# Fitting a minibinder to the sheet of a UBC core domain

This site on a UBC core domain-containing protein from Mortierellaceae poses a problem of mixed chemistry. Its strands expose nonpolar side chains right beside glutamates, and the neighbouring loops present backbone groups that can form hydrogen bonds. A binder has to cover this patchwork while accommodating the polar groups it shields from water.

Target: MDNTPAYQKLVAEFRELSQHAPQGVAAGPISEDNYFEWEAVIEGPEGTPYEGGIFPAVLSFPQNYPDAPPSVKFSGQMFHPNIDQEGKMQIPLLQAGKDAWSSTDGVEKVLKEVSYILTHPNLAIAVNKEASNVWSTDRKQFDAVVRTTVRNNLET

Starting minibinder, 93 residues: SKERRRLIKKMQKFVAESIQAVKKKNAKDAVEEIIPLAEELIAKLPEGSRGVAKEFLGFLQNVTEEQLAEWDADPSKFSNVLLNFAVAFRRSQ

A model of the two together, with the target as the first chain:
């Protein structure tokens, strides 16, 4: 495990993220003993209903990484067309087919796409019908539900 | 576990409040606001869960003028320091 190409790539990517992280995201392996599971945190972008929110997620990497993409699962409650009730996120990068994962992609691209889709839902691959319907028909209500969810996630 | 989730929520509230300070204030004033928030977080944590938060508090208490100037020039670097704390805290729990 420790000397596999997947492990070596994940170690290198963690080093890069530690030194030159994209704005608004942070991530790293869950432990020194397991580079195939990462904790991530995404900041809600300013000027959106997610503003002020902190959205933790777990990235789970396959043993043949980067030949296959990681999965992304948010840890807290989310109201979003592309995030299901268990917190799993679907984005084009992680799907089969057009615009799918390439073995040259990496964790930084995943985090950037997750952050982008958070504020730009992709209804073609929606997995939360209620959130998708509200997004499509009543954007003010969508934003209000999101703001309430953000507030509730920060309450003790 | 329920206890782990409760501790993480306390940390997330601290990080969210701290990022608001970073966005509303210069770096020095933000650090001065965040230090007592970090002390409050630490006080609410069991002794075995305090280590990463205590290290972060020590880092803030010893921030240099050069670091403050860097954060004033680009506040997003300060925000990302707080996000990195969030990741480190979650790993330690």
């Amino acid at each position: 495990m420790d000397n596999t190409p997947a492990y070596q790539k994940l170690v290198a990517e963690f080093r890069e993220l530690s030194q030159h992280a994209p704005q608004g995201v942070a991530a790293g392996p869950i432990s020194e003993d397991n580079y195939f599971e990462w904790e991530a945190v995404i900041e809600g972008p300013e000027g959106t209903p997610y503003e002020g929110g902190i959205f933790p997620a777990v990235l789970s990497f396959p043993q043949n990484y980067p030949d296959a993409p990681p999965s992304v699962k948010f840890s807290g409650q989310m109201f979003h067309p592309n995030i299901d009730q268990e917190g799993k996120m679907q984005i084009p990068l992680l799907q089969a087919g057009k615009d799918a994962w390439s073995s040259t992609d990496g964790v930084e691209k995943v985090l950037k796409e997750v952050s982008y889709i958070l504020t730009h839902p992709n209804l073609a691959i929606a997995v939360n019908k209620e959130a998708s319907n509200v997004w499509s028909t009543d954007r003010k209500q969508f934003d209000a539900v999101v703001r309430t969810t953000v507030r509730n996630n920060l309450e003790t | 576990s329920k206890e782990r989730r409760r501790l993480i929520k306390k940390m997330q509230k601290f990080v969210a409040e701290s990022i608001q300070a970073v966005k509303k204030k210069n770096a020095k004033d933000a650090v001065e606001e965040i230090i007592p928030l970090a002390e409050e977080l630490i006080a609410k944590l069991p002794e075995g869960s305090r280590g990463v938060a205590k290290e972060f508090l020590g880092f803030l208490q010893n921030v240099t003028e050069e670091q403050l100037a860097e954060w004033d020039a680009d506040p997003s670097k300060f925000s990302n320091v707080l996000l990195n704390f969030a990741v480190a805290f979650r790993r330690s729990q």

The binder meets the target with helices 1 and 5. Together they cover target Ala26, Ala27, Val41, Ile54 and Pro56, along with the acidic Glu39 and Glu43. All structures and outcomes here are computed, and none is confirmed by experiment. Each variant is built on and compared with the baseline, the best design so far.

## Helix 1 beside target Glu43 and Ile54

If the binder carries V15Y/Q20M, it is predicted to bind less strongly. Binder Val15 rests against target Ile54; Tyr15 keeps that contact and hydrogen-bonds to target Glu43, while Met20 gives up a faint touch on target Gly52. Elsewhere, binder Gln12 gains a hydrogen bond to the target Asn153 backbone, but binder Ile19 leaves Glu43 and binder Arg4 loses its salt bridge to target Glu39. The ring may crowd its neighbours, though neither mutation is tested alone.

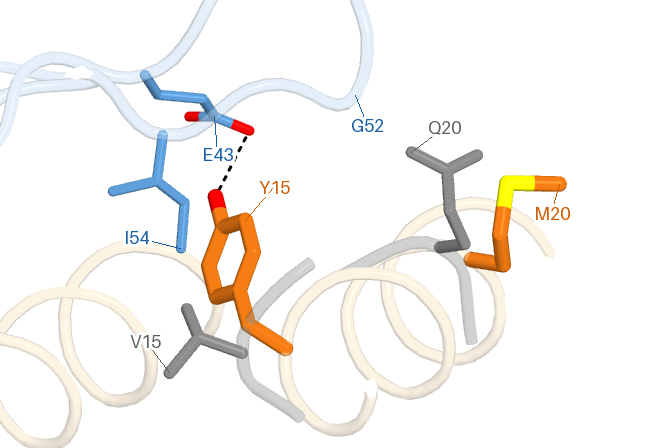
V15Y/Q20M, with old side chains in gray, new ones in orange and target Glu43, Gly52 and Ile54 in blue. Here and below, any dashes link polar atoms that lie close in one sampled model; the discussion ignores those that don't recur across predictions.

For mutant I19M, predicted binding is diminished. Binder Ile19 lies against target Glu43, and the longer methionine reaches target Ile54 as well. The contacts do not explain the decline, and the starting design remains the baseline.

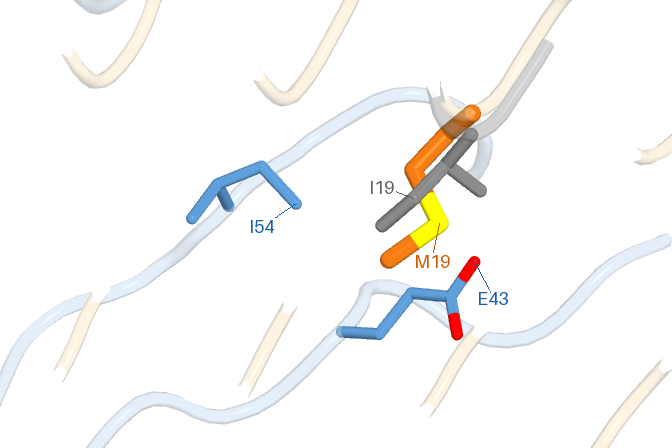
I19M beside target Glu43 and Ile54.

## Helix 5 along the sheet and its adjoining loop

Next is R90I, and the predicted call is greatly enhanced binding. Binder Arg90 lies over target Glu39 and Pro56, with a salt bridge to Glu39 and a hydrogen bond to target Ser75. Isoleucine keeps only the packing, and the salt bridge from binder Arg4 also goes. In exchange, binder Ala86 meets target Val41 and binder Gln12 hydrogen-bonds to the target Ile54 backbone. A compact nonpolar side chain probably lets the helices settle more snugly on the sheet, outweighing ion pairs that compete with water. R90I joins the baseline.

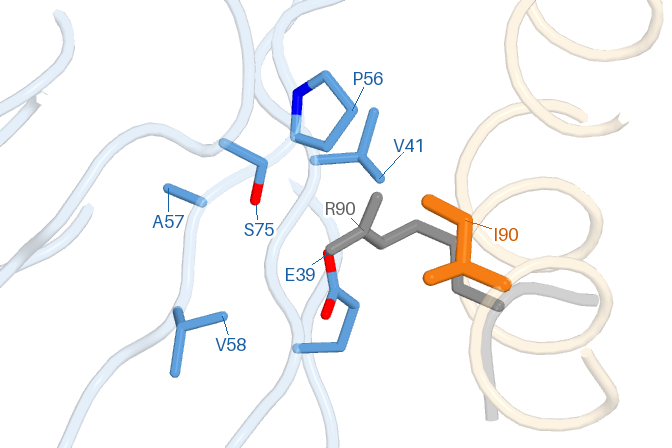
R90I with target Glu39, Val41, Pro56 and Ser75.

L7N/S76G seems to help predicted binding. Binder position 7, on helix 1, has no stable contact with the target as either residue. On helix 5, Ser76 leans on target Gln23, which Gly76 only grazes. Removing the side chain may ease the fit against this loop, but the credit cannot be divided between the mutations. Both are carried forward.

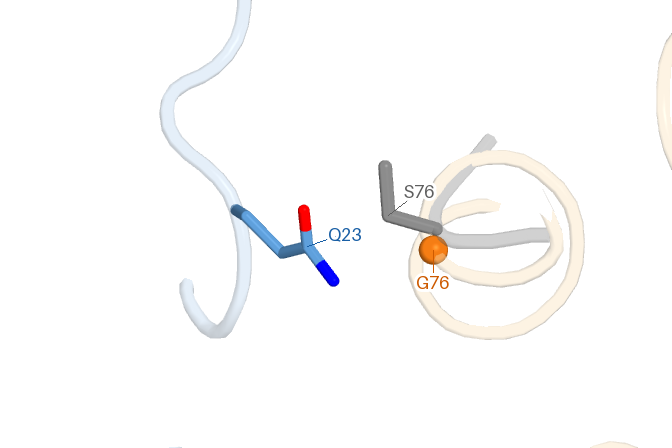
S76G next to target Gln23.

K13V/L83K strongly destabilizes the modelled complex. Binder Leu83 sits on target Gly24, Val25 and Glu43; lysine forms a salt bridge with Glu43 but lets go of Val25. Binder Asn80 loses its hydrogen bonds to the backbone of target Pro22 and Gly24, and binder Ala86 leaves target Val41. New contacts from binder Val13 to target Leu154, and from binder Arg91 to target Ile30 and Glu39, do not compensate. A charge in the leucine's seat is the likelier cause, although this pair cannot establish that.

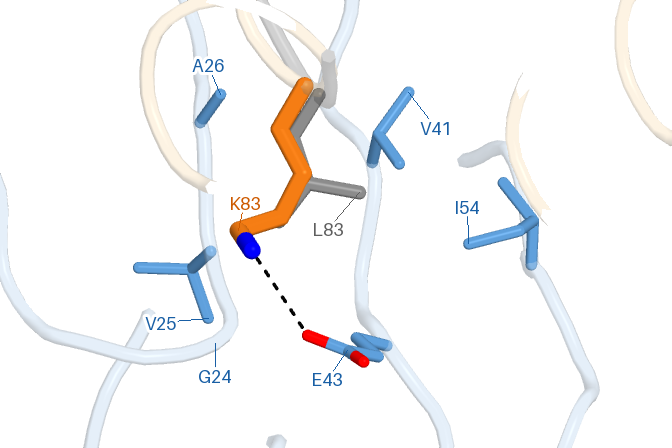
L83K among target Gly24, Val25, Val41 and Glu43.

In this model, L83Y alone leaves the binder far worse at binding. Tyrosine keeps the leucine's partners and adds a hydrogen bond to target Glu43. However, binder Asn80 again loses its hold on the target backbone, and binder Ile19 comes off Glu43. Both replacements at position 83 suggest that a longer, polar-tipped side chain disturbs the fit against the neighbouring loop. Leu83 stays.

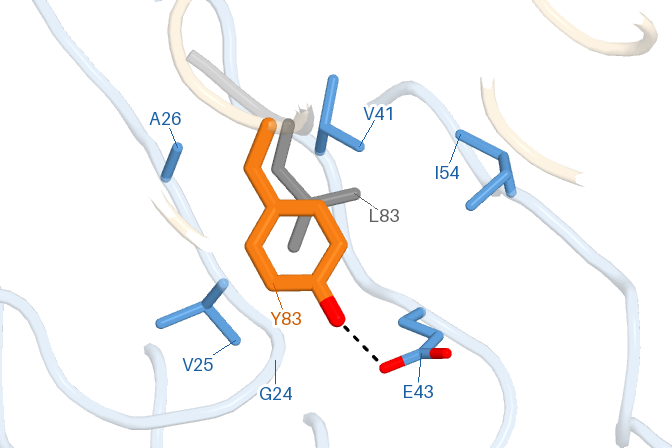
L83Y among target Gly24, Val25, Val41 and Glu43.

## Helix 1 and the target's C-terminal end

With A16Y, the binder is expected to bind much less strongly. Binder Ala16 touches target Leu154, and tyrosine extends to target Gly52 too. Binder Gln12 slips off target Pro56, while binder Val87 and Arg91 pick up target Glu39. Such scattered changes suggest that the binder shifts to accommodate a ring where a methyl group fits.

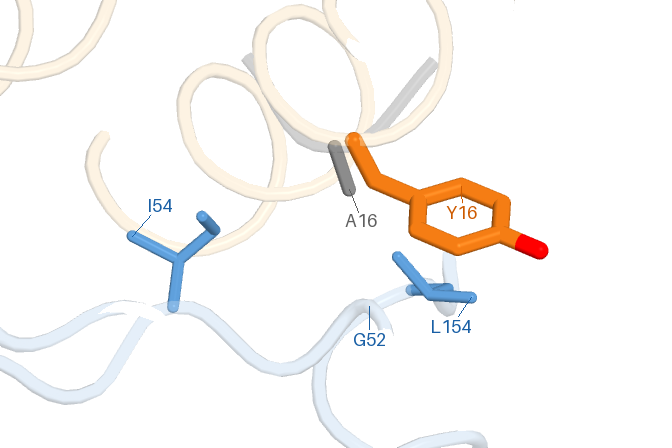
A16Y with target Gly52, Ile54 and Leu154.

In mutant K13M, predicted binding is preserved. Binder Lys13 only brushes target Leu154 and Thr156, whereas methionine settles against Leu154 without clear benefit, so it is not adopted. This tolerance supports the inference that L83K is the damaging part of K13V/L83K.

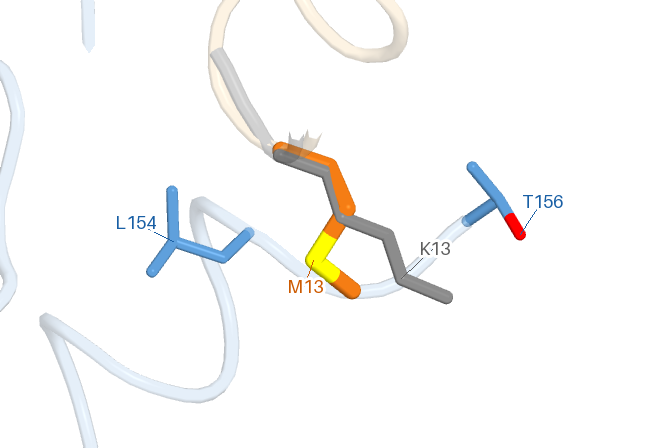
K13M near target Leu154 and Thr156.

For R4K/Q12K, the predicted call is essentially no change. Binder position 4 has no lasting target contact before or after. Lys12 retains the glutamine's packing on target Ile54 and Pro56, but its hydrogen bond goes to the backbone of target Asn153 instead of Ile54. Binder Lys9 also engages target Thr156. The exchanges appear to balance, and the baseline stands.

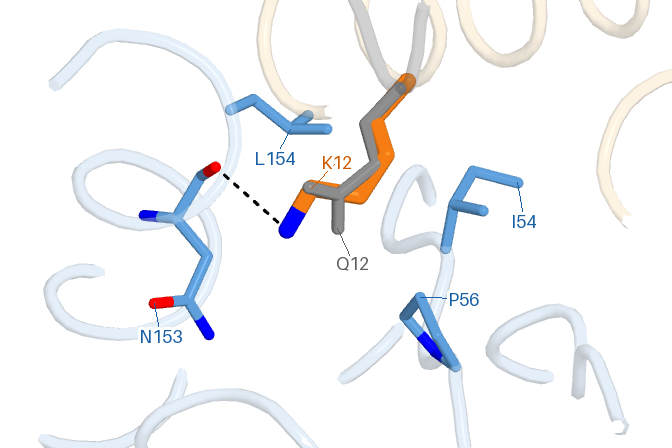
Q12K with target Ile54, Pro56, Asn153 and Leu154.

## Around the target's glutamates and Gln23

S79T seems to hurt computed binding. Binder position 79, on helix 5, makes only glancing contact with target Glu43 as either serine or threonine, so the contacts offer no explanation. Threonine's branching close to the backbone may suit this helix less well.

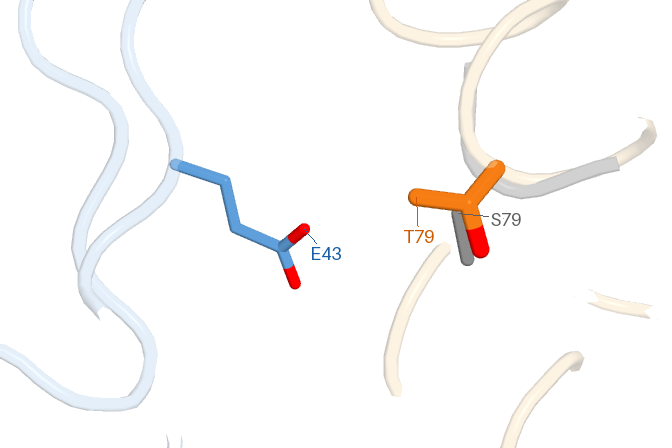
S79T near target Glu43.

The predicted outcome of K23N/S79R is a much less stable complex. In the baseline, binder Lys23 forms salt bridges with target Glu43 and Glu46; the shorter, neutral asparagine holds neither. Binder Arg79 merely skims target Gln23 and Glu43, so its charge supplies no replacement. Losing the ion pairs is a plausible cause, but position 79 is sensitive by itself and may contribute.

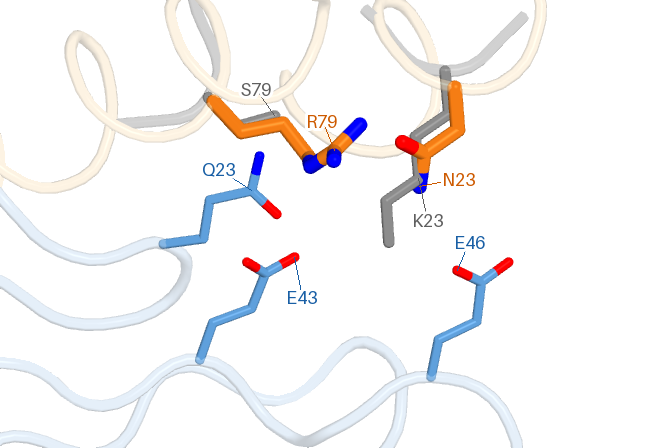
K23N/S79R with target Gln23, Glu43 and Glu46.

As modelled, Q12Y leaves the binder worse at binding. Tyrosine keeps target Ile54 and Pro56, reaches target Val41 and hydrogen-bonds to target Glu39. Binder Lys9 gains target Thr156, and binder Arg91 pairs with target Glu32. Yet the bond to the Ile54 backbone disappears, and binder Ala86 loses Val41. Because the Lys12 variant gives up the same bond without harm, the ring's bulk is the more plausible problem.

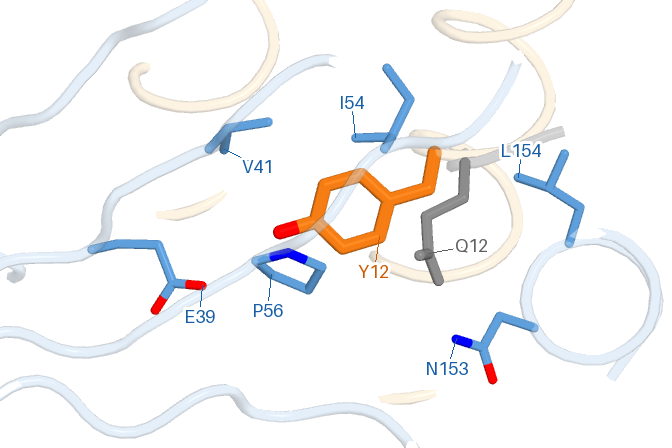
Q12Y with target Glu39, Val41, Ile54 and Pro56.

If G76T is introduced, the binder is predicted to bind less strongly. Threonine presses on target Gln23, which glycine hardly reaches, and binder Asn80 loses its hydrogen bonds to target Pro22 and Gly24. A branched side chain here may hold the helix away from the loop backbone. Gly76 is retained.

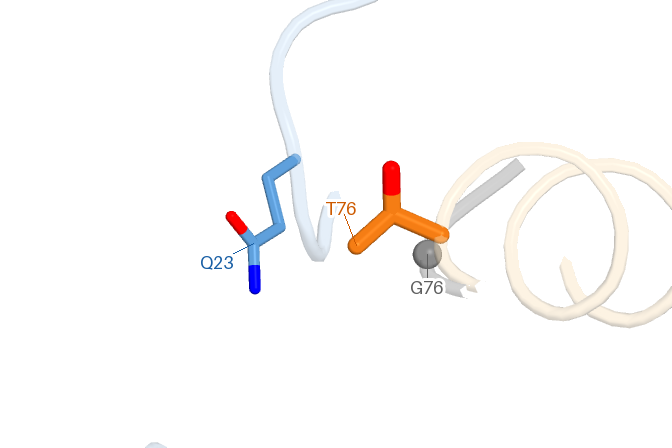
G76T next to target Gln23.

Mutant R91I shows enhanced predicted binding. Binder Arg91 hydrogen-bonds to the target Pro29 backbone and lies against target Ile30. Isoleucine gives up the bond, keeps Ile30 and adds target Glu39, which binder Val87 now touches too. As at position 90, a compact nonpolar group seems to suit this surface, perhaps by resting on the carbon portion of the glutamate side chain. R91I enters the baseline.

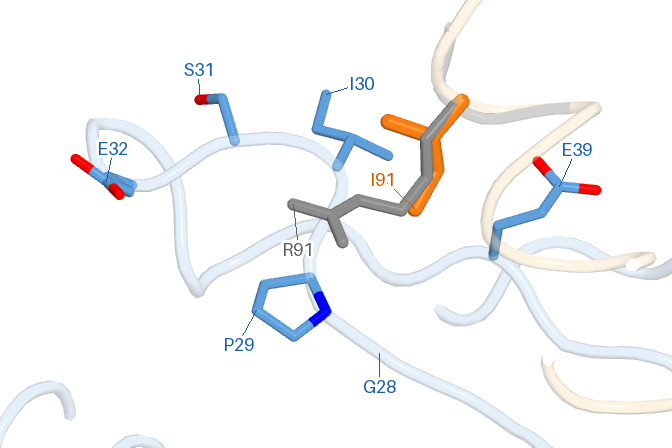
R91I with target Pro29, Ile30 and Glu39.

## The rim of the interface

For K10V, the prediction is no appreciable effect on binding. Binder Lys10 grazes target Thr156, and valine makes fuller contact with it. That residue ends the target chain and may be too mobile to reward extra packing. The mutation is not kept.

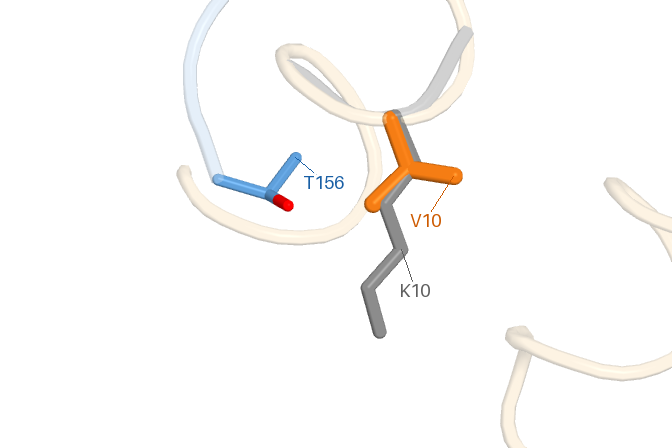
K10V beside target Thr156.

K25L seems not to matter for predicted binding. Binder position 25 lies in a loop, and neither lysine nor leucine maintains contact with the target, which fits the neutral result. Lys25 stays.

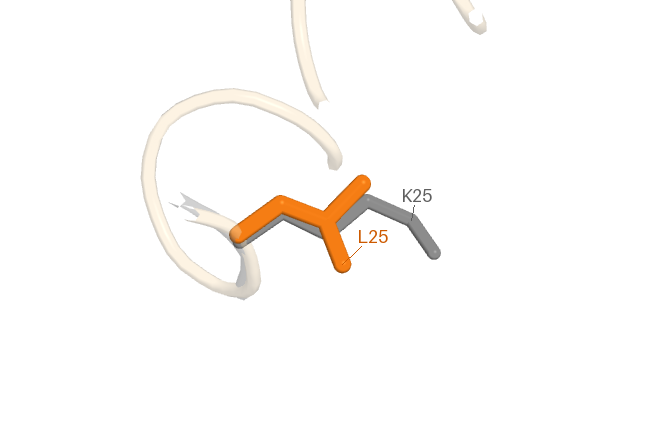
K25L, with no target residue close enough to be drawn.

In this model, I19L/G76D leaves the binder no better or worse at binding. Binder Leu19 rests on target Glu43 as isoleucine does, and binder Asp76 contacts target Gln23 more fully than glycine. Binder Asn80 trades its bonds to target Pro22 and Gly24 for the backbone of target Val25. That substitute may explain the difference from G76T, although the paired mutations could also offset each other. Neither is carried forward.

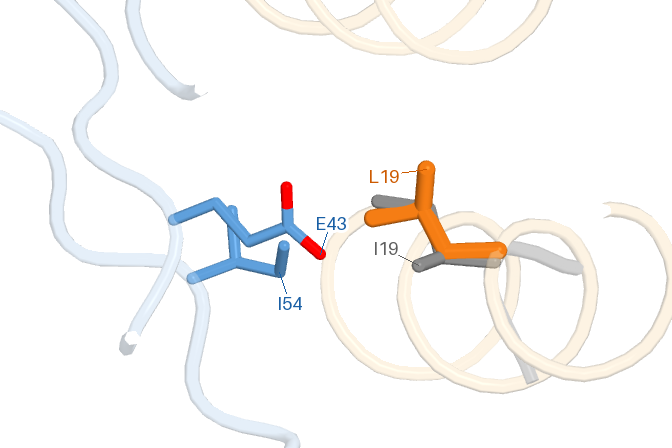
I19L beside target Glu43 and Ile54.

## The interface as a whole

The best design of the series carries L7N/S76G/R90I/R91I. It is predicted to bind far better than the start, and its interface is modelled with confidence.

Final sequence: SKERRRNIKKMQKFVAESIQAVKKKNAKDAVEEIIPLAEELIAKLPEGSRGVAKEFLGFLQNVTEEQLAEWDADPGKFSNVLLNFAVAFIISQ

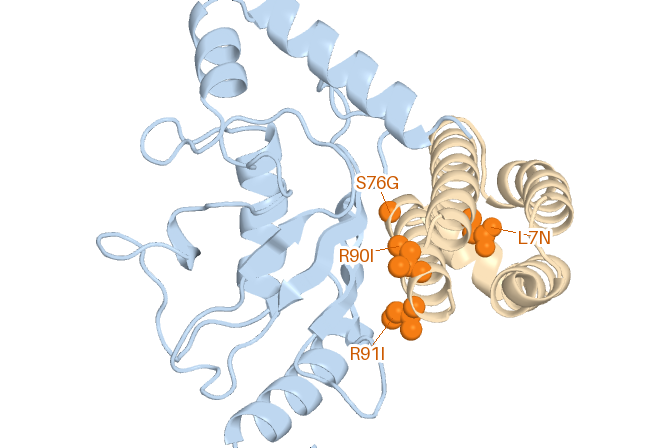
The final complex, with the target in pale blue, the binder in pale orange and side chains that differ from the start as orange spheres.

The predictions favor a compact nonpolar face on binder helix 5. Leu83, Ala86, Val87, Ile90 and Ile91 cover the target from Gly24 and Val25 across Val41 to Ile30, Glu39 and Pro56. Isoleucine is preferred to arginine at position 91 and especially at 90, despite the acidic Glu39 nearby. On binder helix 1, the favored side chains are modest in size: Val15 against target Ile54, Ala16 against target Leu154, and isoleucine or perhaps leucine at 19 against target Glu43.

Around this core, the favored design keeps polar residues that reach the target backbone: binder Asn80 to Pro22 and Gly24, binder Gln12 to Ile54, and binder Lys9 to Asn152. Binder Lys23 pairs with target Glu43 and appears worth retaining. Small residues suit the approach to the target loop, with glycine at binder position 76 and serine at 79 each preferred to threonine.

The predictions argue against tyrosine at binder positions 12, 16, 83 and possibly 15, against methionine at 19, and probably against lysine at 83. Nonpolar replacements at 10, 13 and 25 bring no clear gain. Above all, they disfavor adding a hydrogen bond or salt bridge to a target glutamate at the cost of the surrounding packing and backbone hydrogen bonds.